Editing a nanobody against a bacterial RelE/ParE family toxin

The target is a bacterial type II toxin-antitoxin system toxin of the RelE/ParE family, and the binder is a 123-residue nanobody.

Target sequence: MQIRWLPSAAEDLEGIHEYLSSNHPNYAARTIRAIYEAVQGLRRFPYRGRPTSEPGVRVMQLPRSPYLIFYRLHEGAIEVLYIRHGAQDNPL

Starting binder: QVQLVESGGGLVQAGGSLRLSCAASGSILYIPEMGWYRQAPGKERELVAAITGKSGTIYADSVKGRFTISRDNAKNTVYLQMNSLKPEDTAVYYCNFLVFARSRGVIVLEDYWGKGTPVTVSS

Modelled complex:
């Protein structure tokens, strides 16, 4: 099963990476790897994320991290839609 | 479509220095992380050093103070300056890039690995 990143999701990861690299460099490296590995794990467990109010969209939280990864299953692929910080109200 | 090309390995006496290089080519959008791993015979591959973003570096304890990782973003290249080399540093060194790449019209985030460059440190 292929994993595709929407441009918005790639930009979100880049922004998270730049912020953390400036403020918490050791945590930056671990966080980027954790996000990558969690997304790769969806190949084995595509329904691991919880359903959201948006039809077809699921959300997965990383262990020991405030980041939420929003994705969908679309045409036999996993599409990463966006990444949000878990402290956001109404993360639409 | 992303290819990694390593160079700079070889045979060196203990206490000597080597500089490894690894360059990425292909349809690259962004490289969040570049790093070096090594594998000695009969051992598992281990992280040596990684560089994330603009300034974030991590080193294995065994190489701190002796090795320096750096990157040249314009060339998509990572370097490993290895000083005060010890026989225990003998291994095949692999570069590893985590890359956002365009592949067949879509964006993918993938690990890419070099083929490895052997480093031998003689006593």
């Amino acid at each position: 099963m292929q994993i595709r990143w929407l441009p918005s999701a790639a930009e979100d990861l880049e922004g998270i990476h730049e912020y953390l690299s400036s403020n918490h460099p050791n945590y930056a490296a671990r966080t980027i790897r954790a996000i990558y590995e969690a997304v790769q794990g969806l190949r084995r467990f595509p329904y691991r994320g919880r359903p959201t109010s948006e039809p077809g969209v699921r959300v997965m939280q990383l262990p020991r991290s405030p980041y939420l990864i929003f994705y969908r299953l679309h045409e036999g692929a996993i599409e990463v839609l966006y990444i949000r910080h878990g402290a956001q109200d109404n993360p639409l | 479509q992303v290819q990694l090309v390593e160079s700079g390995g070889g045979l060196v006496q203990a206490g000597g220095s080597l500089r490894l290089s690894c360059a990425a080519s292909g349809s690259i959008l962004y490289i969040p992380e570049m790093g070096w791993y090594r594998q000695a015979p009969g051992k598992e591959r281990e992280l040596v050093a990684a560089i994330t973003g603009k300034s974030g570096t991590i080193y294995a304890d065994s190489v701190k103070g002796r090795f320096t990782i750096s990157r040249d973003n314009a060339k998509n290249t990572v370097y490993l300056q290895m000083n005060s080399l010890k026989p225990e540093d003998t291994a095949v060194y692999y570069c590893n890039f985590l890359v956002f790449a365009r592949s067949r019209g879509v964006i993918v985030l993938e690990d890419y690995w070099g083929k490895g460059t052997p480093v031998t440190v003689s006593s």

The site combines a target strand, I3 to W5, with a helical surface that includes A10, L13, E14, H17, E18, A29, I32, R33 and Y36. The binder's CDR1 and CDR2 loops meet the helices, while CDR3 spans helices and strand. Numbering is sequential along each chain rather than by an antibody scheme. All structures and binding effects here are computational predictions, not experimental measurements.

Under G56T and V108E, the first trial, the interface is predicted to become much weaker. In CDR2, T56 hydrogen-bonds to target E18 and packs against S21, where glycine made little contact. In CDR3, E108 gains a hydrogen bond to target Q2. However, binder Y30 and G53 lose their hydrogen bonds to target H17, which may outweigh the gains. The starting design is kept.

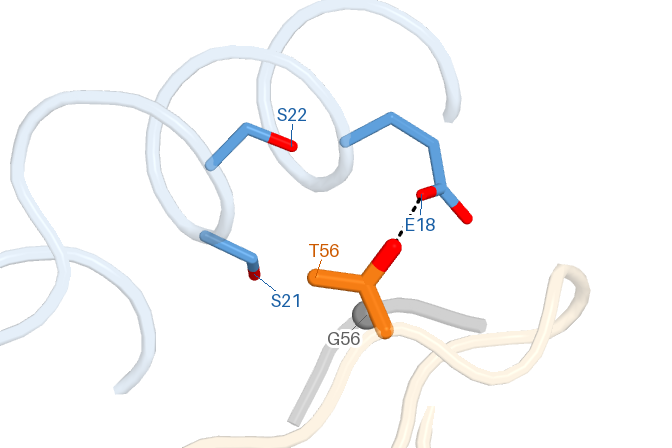
G56T near target E18, S21 and S22, with the old binder laid onto the new pose, the old side chain gray, the new one orange and target residues blue. The close-ups each come from a single predicted structure, whose polar contacts are dashed; only those that persist from model to model count as bonds in the text.

Against the target, the E33Q and L109I variant is predicted to perform far worse than the starting design. Originally, binder E33 forms a salt bridge with target R33, and L109 packs against target W5 and Y36. The variant cannot be placed reliably, so its contacts are unknown and neither edit can be singled out. Both are dropped.

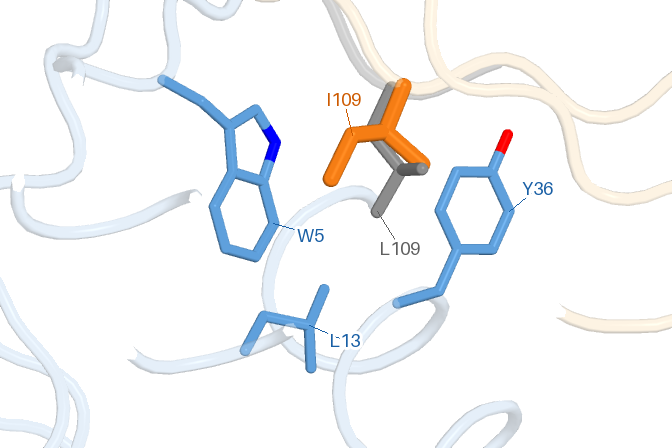
L109I with target W5, L13 and Y36.

The I107Q and V108Y form of the binder is expected to grip the target less tightly. Q107 keeps the backbone hydrogen bond to target W5 but loses isoleucine's packing against W5 and P7, suggesting that a polar side chain suits this nonpolar patch poorly. Y108, like valine, only grazes the strand, and binder Y30 loses its hydrogen bond to target H17. Neither edit is kept.

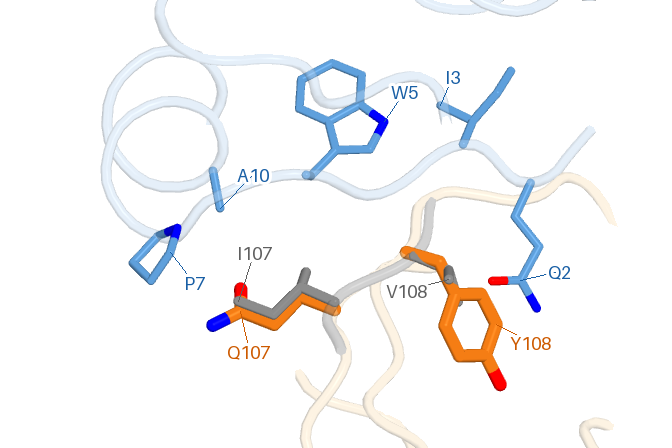
I107Q and V108Y with target Q2, I3, W5, P7 and A10.

With L109M and E110L, the modelled complex weakens. M109 still lies against target W5 and Y36 and also reaches L13, while position 110 stays peripheral. The contacts do not explain the decline, and the starting design stands.

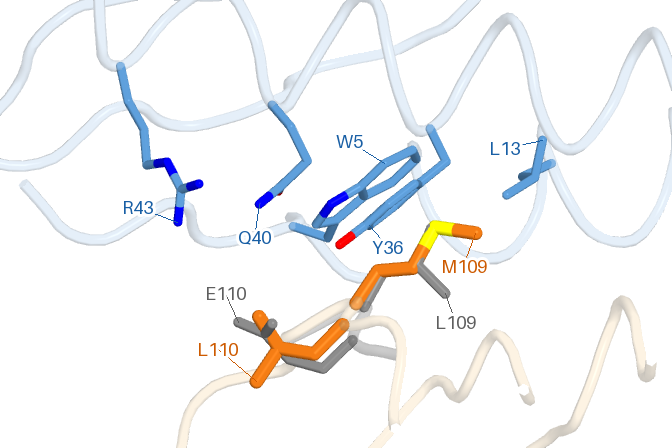
L109M and E110L with target W5, L13, Y36, Q40 and R43.

Under P32L, the predicted interface becomes much stronger. In CDR1, proline offered only a backbone hydrogen bond to target H17. Leucine keeps it and packs against target L13, H17 and I32, probably filling hydrophobic space that proline left open. Binder L98 and F100 also gain packing, against target R33 and E14 respectively. This becomes the best design so far.

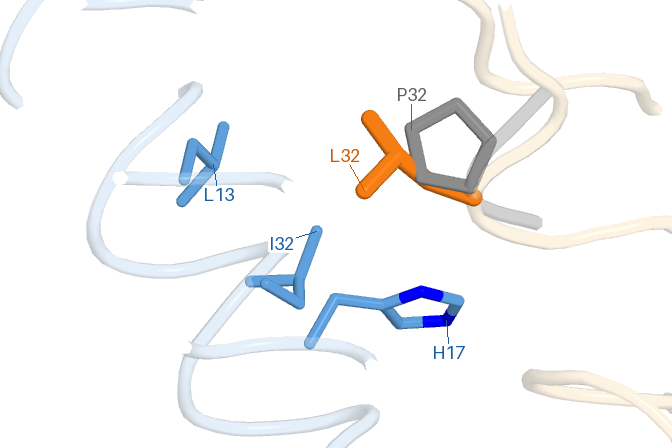
P32L with target L13, H17 and I32.

The Y30S and T52V variant is predicted to perform better than the best design so far. S30 trades tyrosine's contacts with target E14, H17 and E18 for a hydrogen bond to E14. V52 gives up threonine's hydrogen bond to target H17 and packing on P25, and rests against H17, S21 and A29. Binder E33 now hydrogen-bonds to that histidine. The region may fit together more snugly, though the credit cannot be divided. Both edits are carried forward.

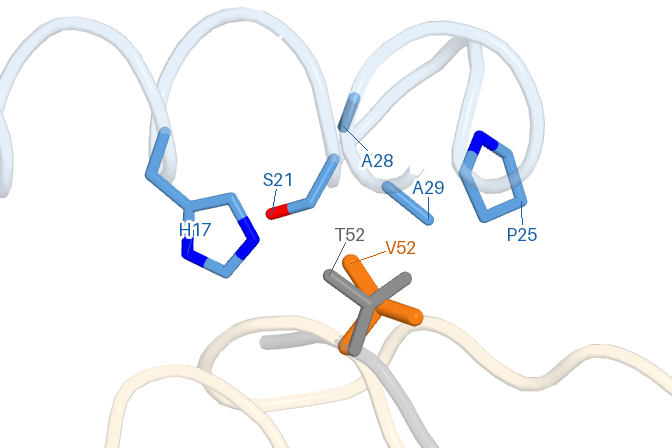
T52V with target H17, S21, P25, A28 and A29.

The T57W, V108R and E110V form is expected to grip about as tightly as the best design so far. All three positions only skim the target before and after, which probably explains their tolerance of such different side chains. The edits are not adopted.

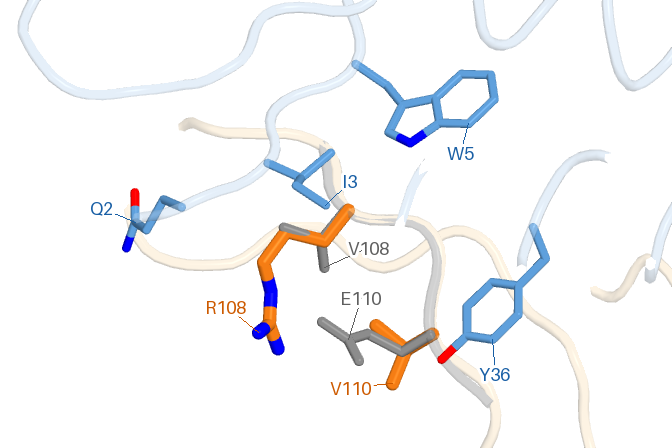
V108R and E110V with target Q2, I3, W5 and Y36.

Owing to S30G and F100N, the complex is predicted to weaken sharply. Binder S30 had hydrogen-bonded to target E14, and F100 had covered target W5, A10, L13 and E14. Neither replacement holds a stable contact. Losing the aromatic ring from a largely hydrophobic patch is a plausible cause, although it is not tested alone. Both edits are discarded.

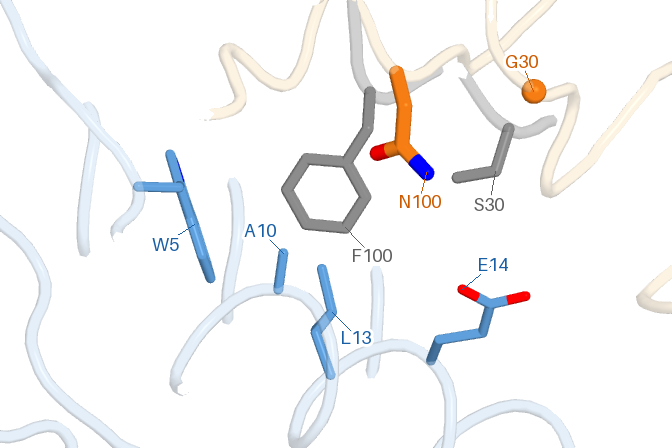
F100N and S30G with target W5, A10, L13 and E14.

Under G53L, I107L and V108A, the computed interface becomes much weaker. L53 packs against target H17 and E18, which glycine only brushed. L107 keeps its contacts with target W5 but loses P7, and position 108 remains marginal. Binder L32 and V52 also lose packing, against target E14 and A29 respectively, so added bulk at 53 may unsettle neighbouring residues. None of the edits is kept.

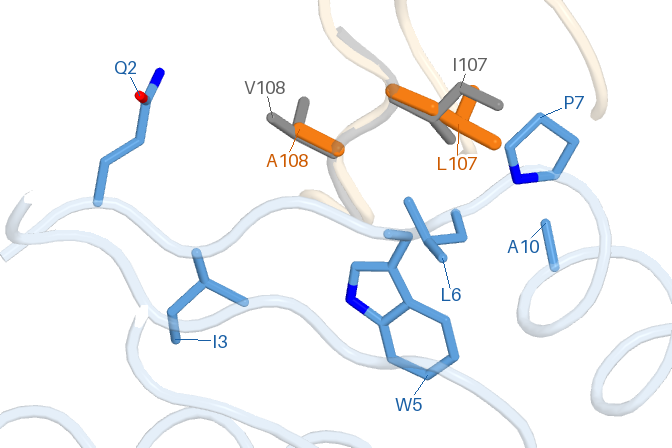
I107L and V108A with target Q2, I3, W5, L6, P7 and A10.

The G53R and F100S variant is predicted to perform far worse than the best design so far. Neither new side chain engages the target consistently, so phenylalanine's packing is again lost. The binder shifts, its S30 and L32 losing target E14 while R102 and I107 settle against target A10. Either edit could drive the shift, and both are dropped.

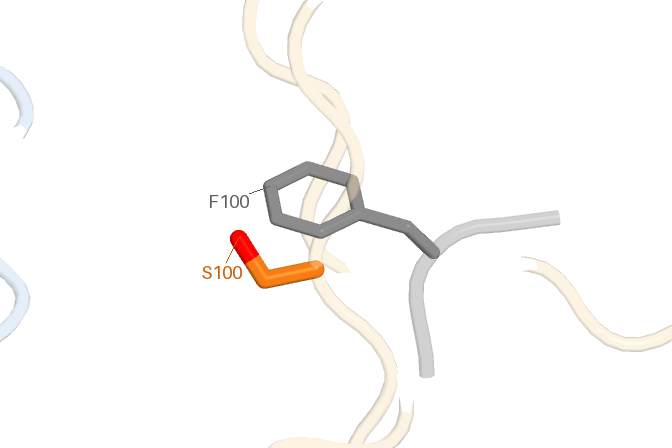
F100S with the old binder laid onto the new pose and no target residue close enough to be drawn.

The S30T, K54P and T57S form is expected to grip about as tightly as the best design so far. T30 preserves the hydrogen bond to target E14 and adds packing there. P54 still packs against target E18 but loses lysine's backbone hydrogen bond to it, and position 57 remains peripheral. Small gains and losses may cancel, and the edits are not retained.

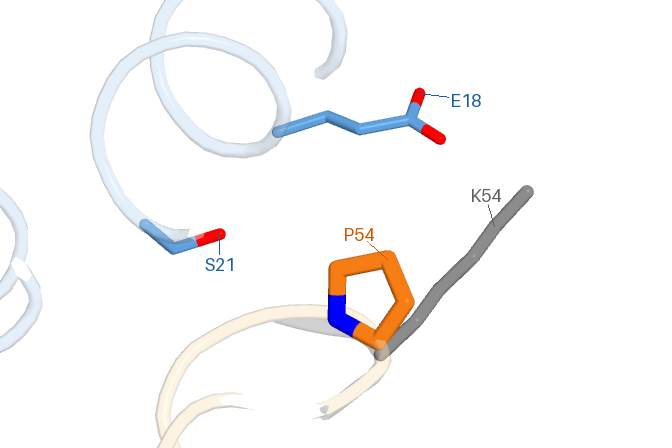
K54P with target E18 and S21.

With S30K, E110G and D111N, the modelled complex strengthens. K30 packs against target E14 in place of serine's hydrogen bond, and G110 stays at the margin. N111 keeps the packing against target Y36 but loses aspartate's salt bridge to R33. These contacts do not readily explain the gain, although a more positive binder may suit the acidic target residues E14 and E18. All three edits enter the best design so far.

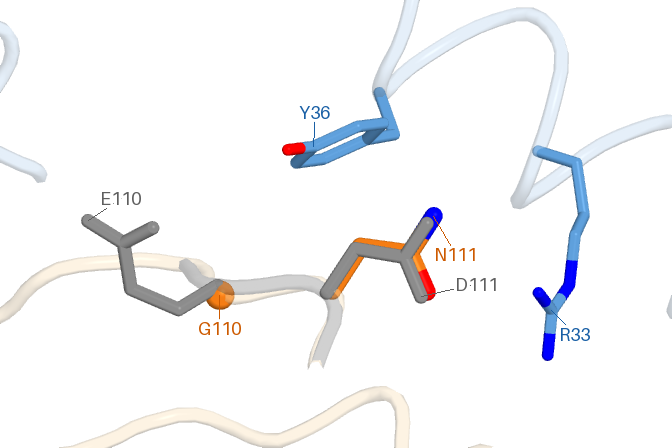
D111N and E110G with target R33 and Y36.

Under L109I, the predicted interface becomes weaker. Isoleucine meets target W5 and Y36 just as leucine does, while packing elsewhere rearranges, with binder L32 leaving target E14 and V52 leaving P25. Since the methionine variant also fell short, leucine's particular shape may matter here. L109 stays.

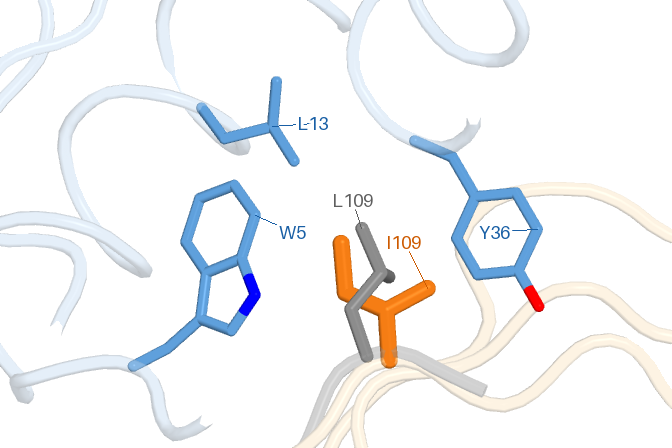
L109I with target W5, L13 and Y36.

The E33G and V108I variant is predicted to perform worse than the best design so far. Glycine gives up glutamate's salt bridge to target R33, hydrogen bond to H17 and packing against H17 and A29. Binder L32 gains contacts with target L13 and H17, apparently too little to compensate. Because position 108 remains marginal, the missing side chain at 33 is the likelier cause. Neither edit is kept.

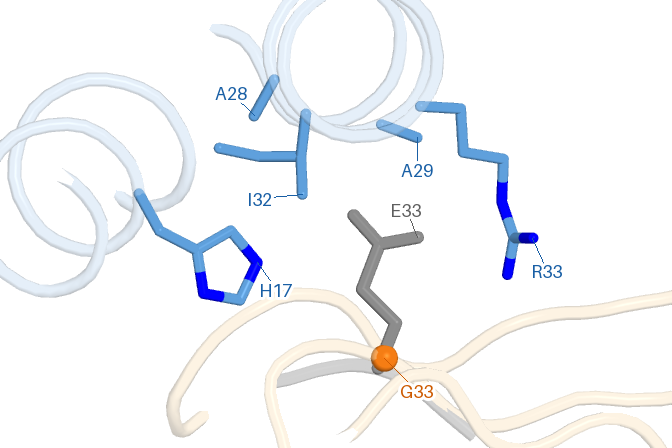
E33G with target H17, A28, A29, I32 and R33.

The L32Y form is expected to grip the target much less tightly. Tyrosine keeps leucine's contacts with target E14 and I32 and adds L13 and H17, but neighbouring binder E33 loses its hold on target H17 and A29. The ring may be too bulky for a space that leucine fits. L32 is retained.

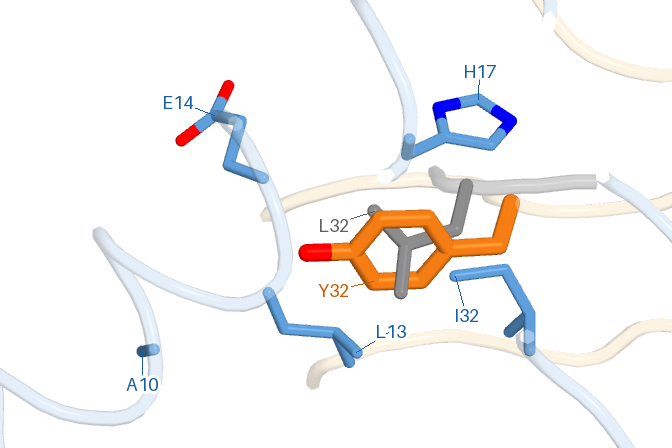
L32Y with target A10, L13, E14, H17 and I32.

Owing to G53A and F100R, the complex is predicted to weaken sharply. A53 adds packing against target E18. R100 forms a salt bridge with target E14 and still touches A10, but abandons W5 and L13. A charge pair seems a poor substitute for aromatic packing, although replacing glycine may also contribute. Both edits are discarded.

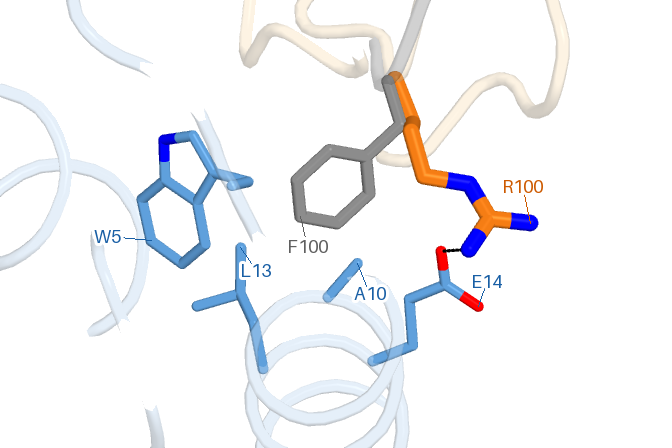
F100R with target W5, A10, L13 and E14.

Under E33I, the predicted interface becomes neither stronger nor weaker. Isoleucine loses the salt bridge to target R33 and the hydrogen bond to H17, but packs against A29, I32 and R33. Hydrophobic contact can apparently replace the polar bonds here, an option glycine lacked. E33 is kept.

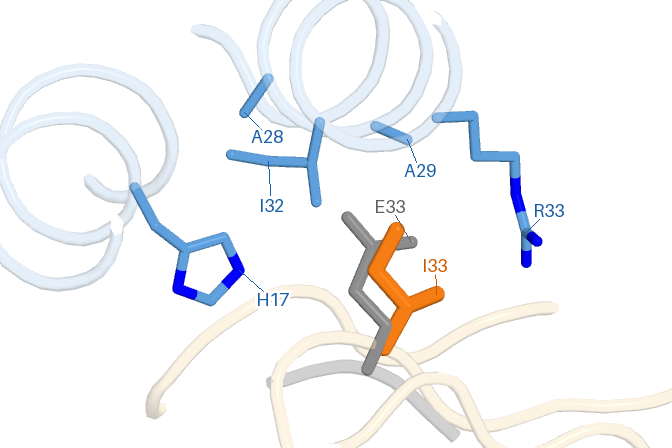
E33I with target H17, A28, A29, I32 and R33.

The best design overall carries Y30K, P32L, T52V, E110G and D111N. It is predicted to bind far better than the start, with a confidently modelled interface.

Final binder: QVQLVESGGGLVQAGGSLRLSCAASGSILKILEMGWYRQAPGKERELVAAIVGKSGTIYADSVKGRFTISRDNAKNTVYLQMNSLKPEDTAVYYCNFLVFARSRGVIVLGNYWGKGTPVTVSS

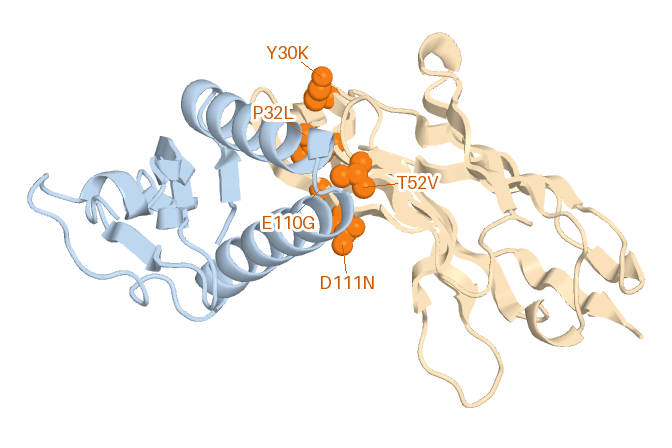
The whole final complex, with the target pale blue, the binder pale orange and side chains that differ from the start as orange spheres.

For this target, the predictions favor well-fitted hydrophobic side chains: binder L32 near target I32, F100 over W5, A10 and L13, and L109 against W5 and Y36. They also favor keeping binder I107, which pairs with the backbone of target W5 and packs against P7. Binder position 33 appears to need a side chain that reaches target A29 and R33, and either glutamate or isoleucine serves. Binder K30 beside target E14, V52 beside H17 and N111 beside Y36 belong to favored combinations, though none is tested alone. Binder positions 57, 108 and 110 appear permissive.

The predictions disfavor tyrosine at binder position 32 and isoleucine at 109. Replacing G53 or I107, or placing a polar or charged residue at 100, also accompanies weaker predicted binding, though always alongside other edits. Added contacts or salt bridges do not by themselves make a better design here, and fit appears to matter more.